The starting design is an antibody Fv that sits across a MoaD/ThiS family protein from Actinomycetaceae. Its heavy chain lies mainly against the target's strands, while its light chain reaches from one strand over to a helix and the neighbouring loops.

Target sequence: MRITIRYFAAASAAVGTESAVIEVADDSNETVVDLVRRSTDRDIDDLLAASSFLVNEELVDAQATLAQALGASSLSDEAVTSVADRSGIRLDVLPPFAGG

Starting design: VH: EVQLQESGPSLVKPSQTLSLTCSVTGDSVTSAHWSWIRKFPGNKLEYMGYISEDGVRVYHPSLKSRISITRDTSKNQYYLQLNSVTTEDTATYYCARGQLDYWGQGTSVTVSS VL: DIVLTQSPATLSVTPGDSVSLSCRASQSVYSYLHWYQQKSHESPRLLIKYASTRVSGIPSRFSGSGSGTDFTLSINSVETEDFGMYFCQQALRAVTTFGGGTKLEIK

The predicted pose of the binder on its target:
Amino acid sequence: MRITIRYFAAASAAVGTESAVIEVADDSNETVVDLVRRSTDRDIDDLLAASSFLVNEELVDAQATLAQALGASSLSDEAVTSVADRSGIRLDVLPPFAGG
Amino acid sequence: EVQLQESGPSLVKPSQTLSLTCSVTGDSVTSAHWSWIRKFPGNKLEYMGYISEDGVRVYHPSLKSRISITRDTSKNQYYLQLNSVTTEDTATYYCARGQLDYWGQGTSVTVSS
Amino acid sequence: DIVLTQSPATLSVTPGDSVSLSCRASQSVYSYLHWYQQKSHESPRLLIKYASTRVSGIPSRFSGSGSGTDFTLSINSVETEDFGMYFCQQALRAVTTFGGGTKLEIK
């Protein structure tokens, strides 16, 4: 399946784009943070350690798998494929504000 | 059945802009991401970039300063614009869908005086 | 950048031979590696996705294996229509790269 990653604020500057599309295998056990890390050639580990993550507008644990973040046991689950087809799957990277 | 067809000039002079069109049938340019790939003499393939379902553009870093990928949803077409071409941009240019599962036939472009 | 190195550059065989084509990645791509065939005057055709999954309509003589950095495309009993270029592609990154290709030619 394909997912869209959106990089907000400092994350956009660190990656060099506001959005990317990556492929995710149907049997993937990659975590949310793993997916963001591999989306780019840039070293963003410090950014990721400080960031929060949303999957389809719901806050998720950085160490959750994508399936867990979507409330499923597998990315092949019909509930997951239905969401992907209907509205798509978005992963948002939200770094902390600079003043805080 | 998804089909893609490239069109545009076969000869472009150095320093000019290369402009290509991909016409898509059997799918919508808003339902997937759409890519441009080129094959150089010597069979090297280079992924140039894409335009996403939402219209977001992502480019290969080496081309970012001179490439533009756009679309026209009313014509179901998307476009490649490559500025300031040199003879090293001579290649066969392909449009392709998504995970590169559907490709156009390719169009040969020569950059020469 | 992830560099994909394909070997050999050229492989000369007789129809009926079984062959293996190598693709090596400069860093792990897990199973995010795809294989393409390109015959003369044609566009590339996706054969194998995610290292080992044959695309629908691809003959069973084609198979893929490997993970991480070392990948193999195998063709059991090469047919005359199989001659052409073969490319691997990493699909790990948002910006993908291709290997340099292996030319499969008649001996």
């Amino acid at each position: 399946m394909r997912i869209t990653i959106r990089y907000f604020a400092a994350a956009s500057a660190a990656v060099g784009t506001e959005s990317a599309v990556i492929e995710v295998a149907d049997d993937s056990n990659e975590t949310v943070v793993d997916l963001v890390r591999r989306s780019t050639d840039r070293d963003i580990d410090d950014l990721l350690a400080a960031s929060s993550f949303l999957v389809n507008e719901e806050l998720v644990d950085a160490q959750a798998t994508l399936a867990q973040a979507l409330g499923a046991s597998s990315l092949s689950d019909e509930a997951v494929t239905s969401v992907a087809d209907r509205s798509g799957i978005r992963l948002d990277v939200l770094p902390p504000f600079a003043g805080g | 059945e998804v089909q893609l067809q490239e069109s545009g000039p076969s000869l472009v002079k150095p320093s000019q802009t290369l402009s290509l069109t991909c016409s898509v049938t059997g799918d919508s340019v808003t339902s997937a991401h759409w890519s441009w790939i080129r094959k150089f003499p010597g069979n090297k393939l280079e992924y140039m970039g894409y335009i996403s379902e939402d219209g977001v553009r992502v480019y290969h870093p080496s081309l970012k300063s001179r490439i533009s990928i756009t679309r026209d949803t009313s014509k179901n077409q998307y476009y490649l614009q490559l500025n300031s071409v040199t003879t090293e941009d001579t290649a066969t240019y392909y449009c392709a869908r998504g995970q590169l599962d559907y490709w156009g036939q390719g169009t040969s472009v020569t950059v020469s005086s | 950048d992830i560099v994909l190195t394909q070997s050999p550059a050229t492989l000369s065989v007789t129809p009926g031979d079984s062959v293996s084509l190598s693709c090596r990645a400069s860093q792990s791509v897990y199973s995010y590696l795809h294989w393409y065939q390109q015959k003369s005057h044609e566009s590339p055709r996706l054969l194998i996705k995610y290292a080992s999954t044959r695309v629908s309509g691809i003959p069973s003589r084609f198979s893929g294996s490997g993970s991480g950095t070392d990948f193999t495309l195998s063709i059991n009993s090469v047919e005359t229509e199989d001659f052409g270029m073969y490319f691997c592609q990493q699909a790990l990154r948002a910006v993908t790269t291709f290997g340099g290709g292996t030319k499969l030619e008649i001996k």

Residues are numbered sequentially along each chain, not by an antibody convention. Every structure and binding effect here is a computed prediction, with no experimental measurement behind it. Each mutant carries one swap made on the incumbent, the best design so far, and is compared with it.

## Mutant 1: light Arg93

Should I prioritize light arginine 93 to lysine when choosing which binders to make?

Prediction: No, deprioritize it; predicted binding falls. In CDR-L3, Arg93 forms a salt bridge with target Asp41 and hydrogen-bonds to the backbone of target Arg38 and Thr40. Lysine only grazes these residues, and light Ala94 loses its backbone bond to target Ser39. The charge is unchanged, so arginine's branched tip, with its several donors, probably matters.

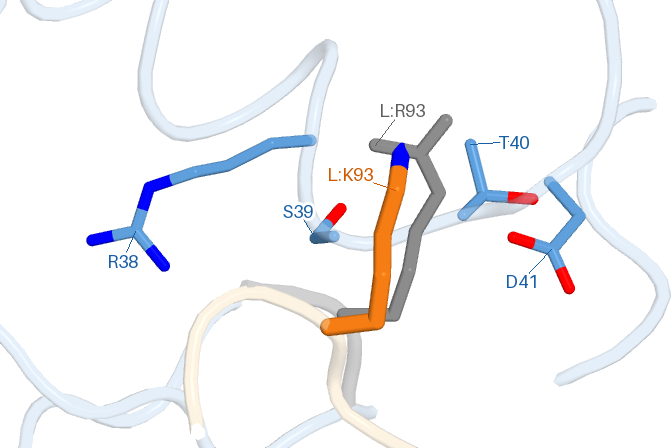
Light arginine 93 to lysine, with the old side chain in gray, the new one in orange, and target Arg38, Ser39, Thr40 and Asp41 in blue. Here and below, any dashes link polar atoms that lie close in one sampled model; only those that persist from model to model count as bonds in the text.

## Mutant 2: light Tyr32

What does light tyrosine 32 to glycine do to complex formation?

Prediction: Complex formation is predicted to be strongly disfavoured. This CDR-L1 tyrosine lies against target Val24, Ala25, Glu30 and Arg38, hydrogen-bonding to the last two and to the Ala25 backbone. The mutant cannot be placed reliably on the target, presumably because glycine has no side chain to support that network.

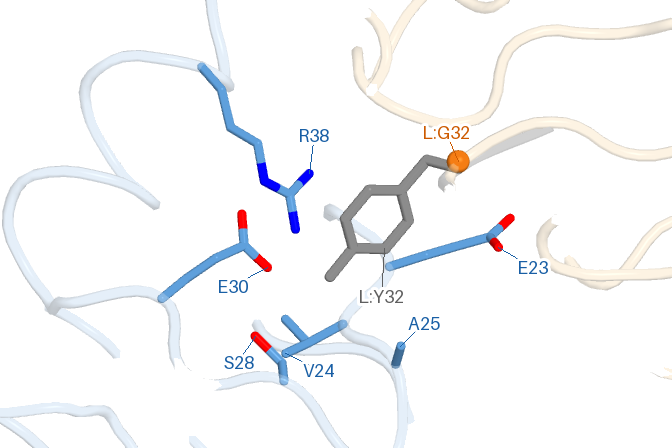
Light tyrosine 32 to glycine, laid onto the earlier design's pose beside target Val24, Ala25, Glu30 and Arg38.

## Mutant 3: light Tyr30

Would you keep or drop light tyrosine 30 to arginine?

Prediction: Keep it; modelled binding improves, and this becomes the incumbent. The CDR-L1 tyrosine has no lasting contact with the target. Arginine rests against target Glu30 and forms a salt bridge with it, although it also approaches the like charge of target Arg38. The gain could come from adding arginine or from removing tyrosine.

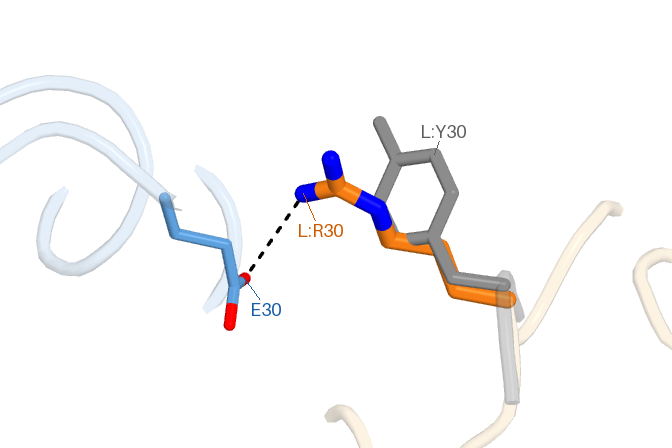
Light tyrosine 30 to arginine, beside target Glu30.

## Mutant 4: heavy Gln99

Would heavy glutamine 99 to glutamate compromise the binder's hold on the target?

Prediction: Unlikely; the hold is expected to stay about the same, so the incumbent stands. Both side chains lean on target Arg2 from CDR-H3. Glutamate offers a complementary charge but forms no salt bridge, which may be why it adds nothing evident.

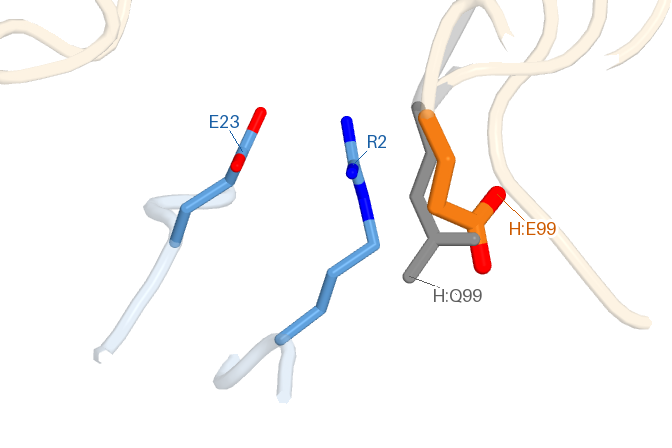
Heavy glutamine 99 to glutamate, with target Arg2 and Glu23.

## Mutant 5: heavy Tyr50

If I swap heavy tyrosine 50 to phenylalanine, does binding go down?

Prediction: Yes, computed binding drops sharply. The CDR-H2 tyrosine hydrogen-bonds to the backbone of target Val21, in a strand. Phenylalanine still touches Val21 but lacks the hydroxyl. Elsewhere, heavy Gln99 leaves target Arg2 and light Arg93 lets go of target Thr40, while heavy Gly98 gains a backbone bond to Arg2. The hydroxyl seems to help seat the whole binder.

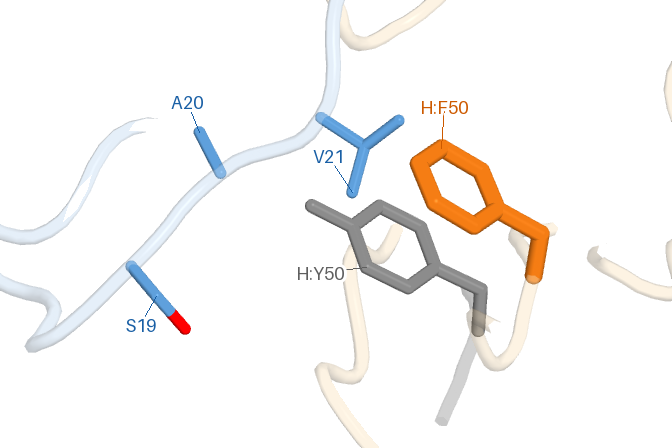
Heavy tyrosine 50 to phenylalanine, with target Ser19, Ala20 and Val21.

## Mutant 6: heavy Ala32

Does heavy alanine 32 to glycine reduce affinity for the target?

Prediction: No, predicted affinity seems steady, and the incumbent stays. This CDR-H1 alanine only brushes target Arg2, and glycine makes no consistent contact. The methyl group apparently contributes little.

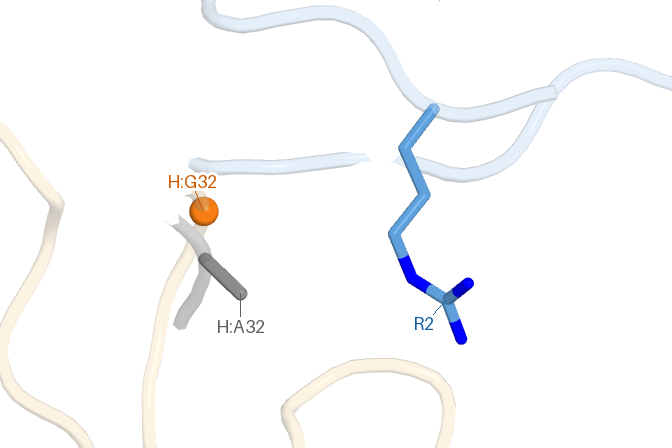
Heavy alanine 32 to glycine, near target Arg2.

## Mutant 7: light Arg93

Does light arginine 93 to threonine deserve priority among binders to make?

Prediction: No, move it down the queue; binding is expected to fall. Threonine just reaches target Arg38, giving up arginine's bonds to the target backbone and its salt bridge with target Asp41. As with lysine, light Ala94 loses its bond to target Ser39, suggesting that arginine steadies this stretch of loop. A new salt bridge between heavy Glu53 and target Arg2 does not make up the difference.

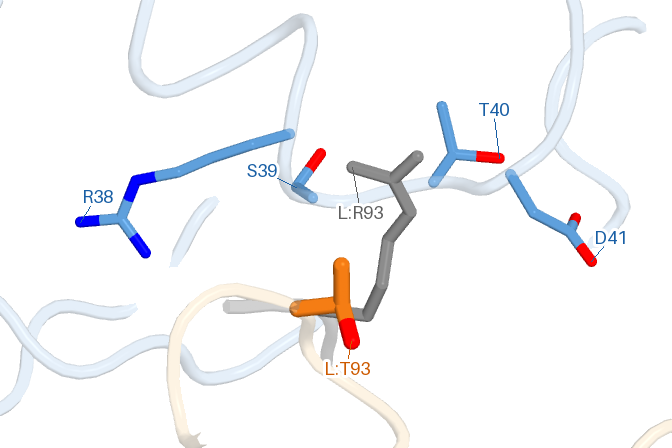
Light arginine 93 to threonine, with target Arg38, Ser39, Thr40 and Asp41.

## Mutant 8: light Leu92

How does light leucine 92 to isoleucine affect complex formation?

Prediction: It is predicted to leave complex formation essentially unaffected, so leucine stays. Either CDR-L3 residue lies against target Arg38 and hydrogen-bonds to it through its own backbone. Moving the branch point of this nonpolar side chain appears to matter little.

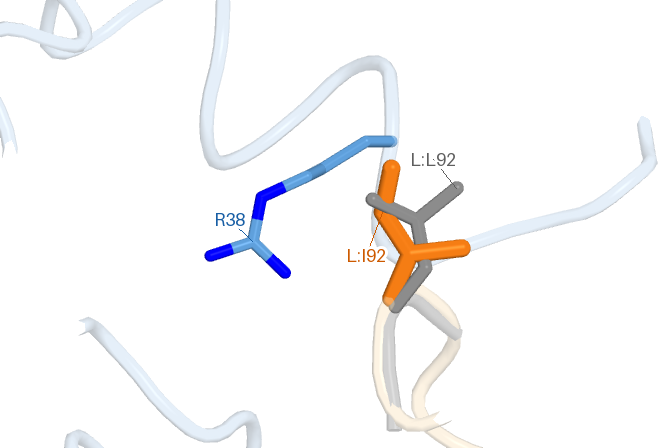
Light leucine 92 to isoleucine, beside target Arg38.

## Mutant 9: light Arg30

Is light arginine 30 to leucine one to keep or to drop?

Prediction: Either way; modelled binding hardly shifts, and the incumbent retains arginine. Leucine loses the salt bridge and scarcely meets target Glu30, but it also removes a positive charge near target Arg38. Those effects may cancel, or the earlier gain may owe more to losing tyrosine. The bridge itself looks dispensable.

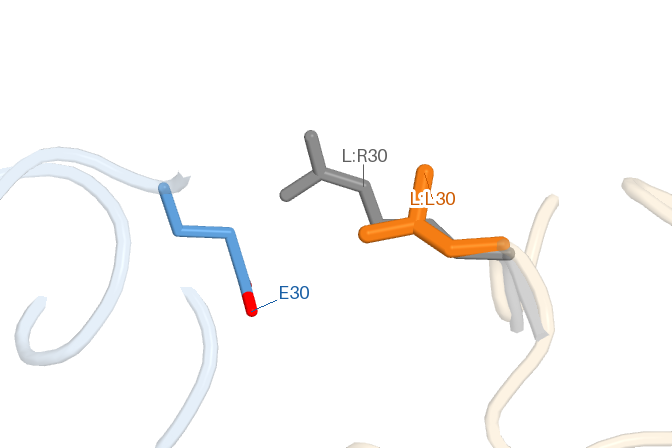
Light arginine 30 to leucine, beside target Glu30.

## Mutant 10: light Leu92

Is light leucine 92 to phenylalanine likely to loosen the binder's hold?

Prediction: Unlikely; the hold is predicted to tighten, making this the new incumbent. Phenylalanine keeps leucine's backbone bond and packing with target Arg38, and light Asp1 gains a backbone hydrogen bond to target Asp41. A flat aromatic ring may suit arginine's charged group better, though the largely unchanged contacts do not establish that.

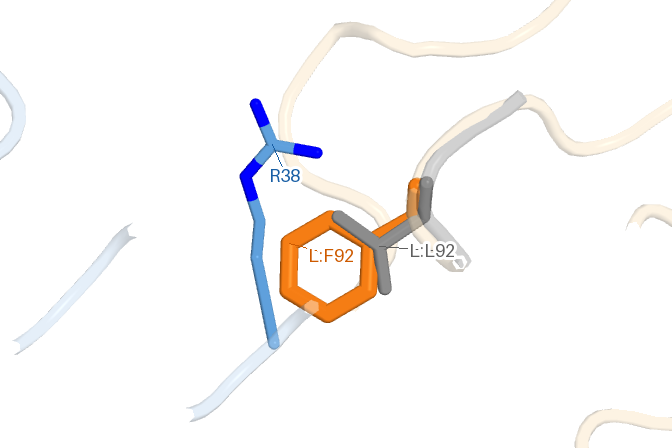
Light leucine 92 to phenylalanine, beside target Arg38.

## Mutant 11: light Leu33

If I introduce light leucine 33 to phenylalanine, does binding drop?

Prediction: No, computed binding holds steady, and the swap is not carried forward. Although this CDR-L1 position adjoins light Tyr32, neither side chain keeps contact with the target, so the extra bulk probably has nothing there to act on.

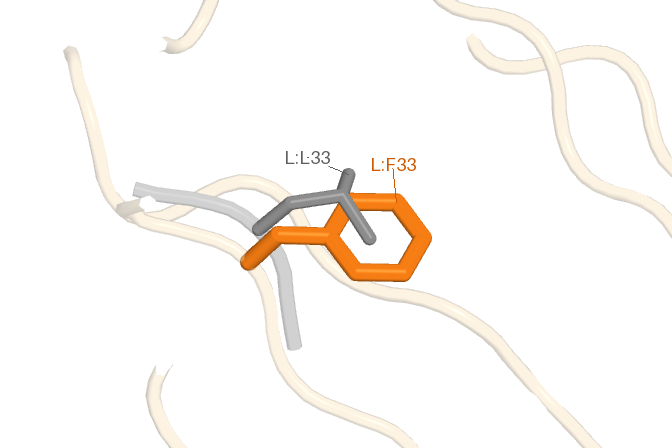
Light leucine 33 to phenylalanine, with no target residue close enough to be drawn.

## Mutant 12: light Tyr50

Does light tyrosine 50 to histidine lower the binder's affinity?

Prediction: No, modelled affinity seems about level, and tyrosine stays. From CDR-L2, tyrosine hydrogen-bonds to target Glu23 and rests on target Ala25. Histidine keeps the bond and shifts its packing to Glu23, so either polar ring appears to serve.

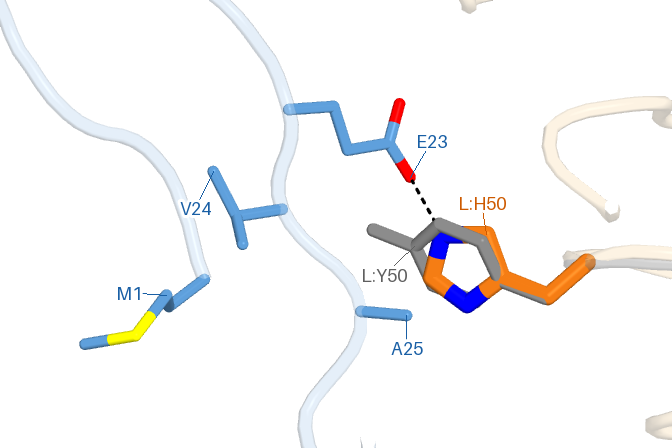
Light tyrosine 50 to histidine, with target Met1, Glu23, Val24 and Ala25.

## Mutant 13: light Ala94

Should light alanine 94 to leucine be high on my list to make?

Prediction: No, deprioritize it; predicted binding falls steeply. Alanine pairs backbone to backbone with target Ser39. Leucine presses against target Ala20, Ile22 and Ser39, but that bond disappears. Light Arg93 also loses its bond to the target Arg38 backbone and its packing with target Thr40, and light Asp1 loses its bond to target Asp41. The larger side chain probably wedges CDR-L3 out of position.

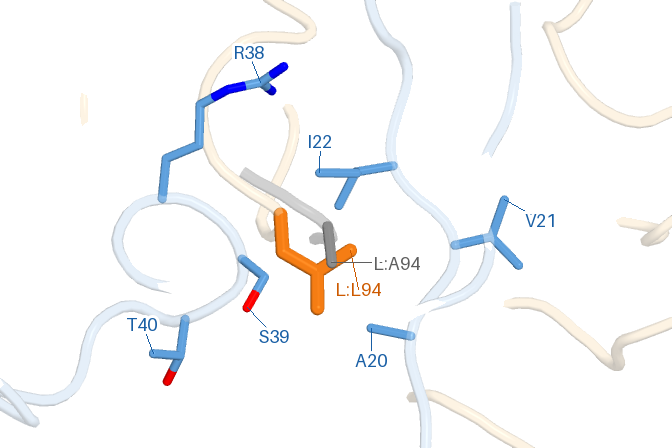
Light alanine 94 to leucine, with target Ala20, Ile22, Arg38, Ser39 and Thr40.

## Mutant 14: light Phe92

What outcome would you expect for complex formation from light phenylalanine 92 to aspartate?

Prediction: Complex formation is predicted to be heavily disfavoured. Phenylalanine lies against target Arg38, where an acid might seem a natural partner. The mutant has no trustworthy placement, however, so its contacts cannot be read. A short, charged side chain plausibly fails to replace the nonpolar surface.

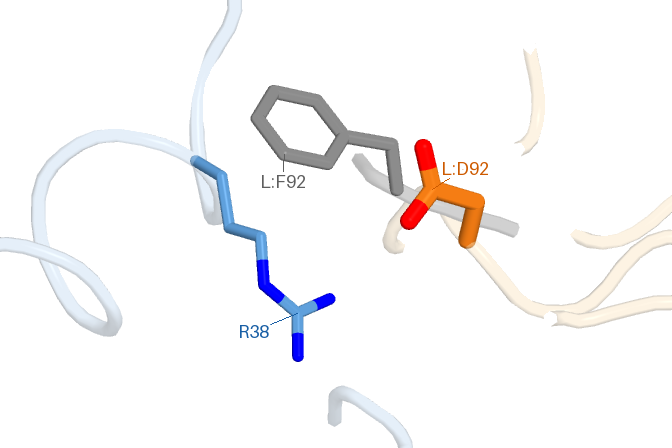
Light phenylalanine 92 to aspartate, beside target Arg38.

## Mutant 15: heavy His33

Would you keep the heavy histidine 33 to aspartate mutant or drop it?

Prediction: Keep it; computed binding improves, and it takes over as the incumbent. In CDR-H1, histidine touches target Arg2 and hydrogen-bonds to it. Aspartate stays against Arg2 and forms a salt bridge, while the heavy Gly98 backbone adds a hydrogen bond to the same arginine. Pairing the charges is the likely benefit.

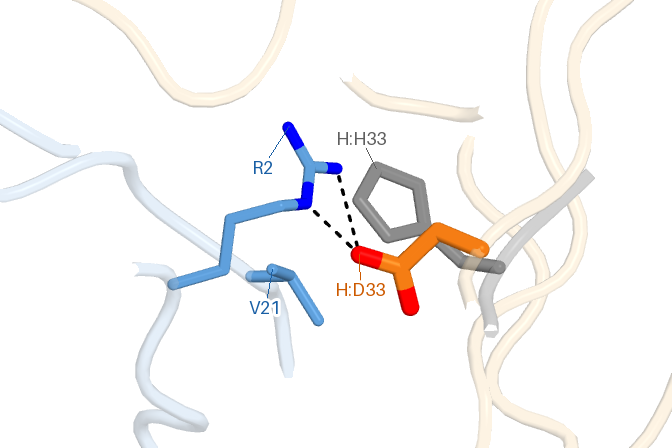
Heavy histidine 33 to aspartate, with target Arg2 and Val21.

## Mutant 16: light Phe92

Would light phenylalanine 92 to glutamate compromise the hold on the target?

Prediction: Yes, the hold is expected to weaken greatly, and the incumbent stands. Glutamate keeps the backbone bond to target Arg38 but no longer packs against it. Light Arg93 loses its grip on that residue too, and heavy Lys64 loses its bond to the target Gly16 backbone, though light Tyr32 gains contact with target Glu23. Both acids fare badly, suggesting that this position needs nonpolar surface more than opposite charge.

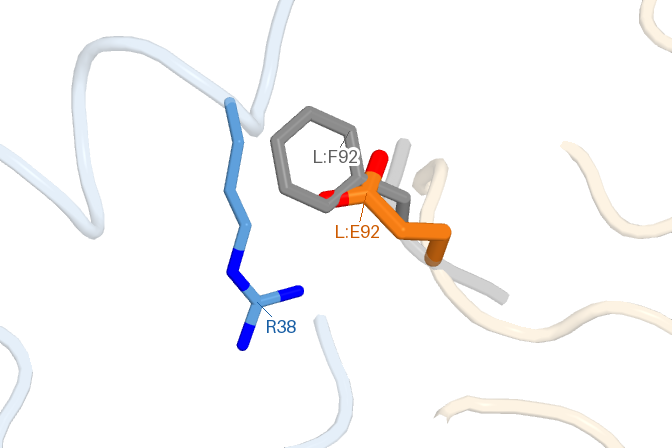
Light phenylalanine 92 to glutamate, beside target Arg38.

## The resulting design

The best design is mutant 15, which combines light tyrosine 30 to arginine, light leucine 92 to phenylalanine and heavy histidine 33 to aspartate. It is predicted to bind far better than the start, and its interface is modelled with confidence.

Final design: VH: EVQLQESGPSLVKPSQTLSLTCSVTGDSVTSADWSWIRKFPGNKLEYMGYISEDGVRVYHPSLKSRISITRDTSKNQYYLQLNSVTTEDTATYYCARGQLDYWGQGTSVTVSS VL: DIVLTQSPATLSVTPGDSVSLSCRASQSVRSYLHWYQQKSHESPRLLIKYASTRVSGIPSRFSGSGSGTDFTLSINSVETEDFGMYFCQQAFRAVTTFGGGTKLEIK

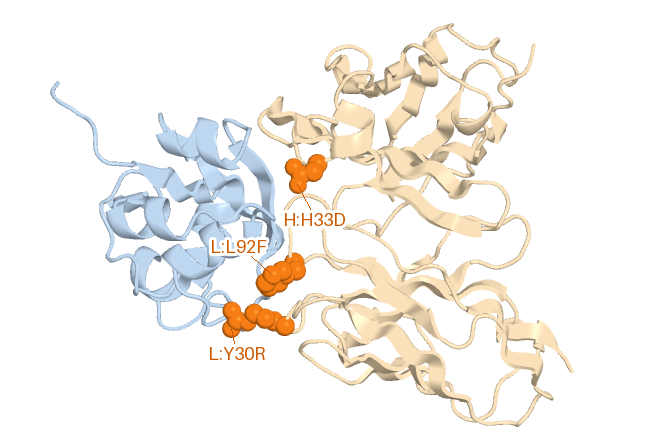
The whole final complex, with the target in pale blue, the binder in pale orange and the side chains that differ from the start as orange spheres.

Along the target's strands, the predictions favour tyrosine at heavy 50, whose hydroxyl reaches the Val21 backbone, and aspartate at heavy 33 to pair with Arg2. Around the target's helix and loops, they favour tyrosine at light 32 for both packing and hydrogen bonds, and a nonpolar side chain at light 92, with phenylalanine the best of those tried. Next to it, they favour arginine at light 93 to engage the target backbone and Asp41, and a small residue such as alanine at light 94.

There is more latitude at light 30, where arginine and leucine do about equally well, and the swaps tried at light 33, light 50, heavy 32 and heavy 99 change little. The predictions argue against removing the light Tyr32 side chain or the heavy Tyr50 hydroxyl, replacing light Arg93 even with lysine, adding bulk at light 94, or putting an acid at light 92 simply because a target arginine is nearby.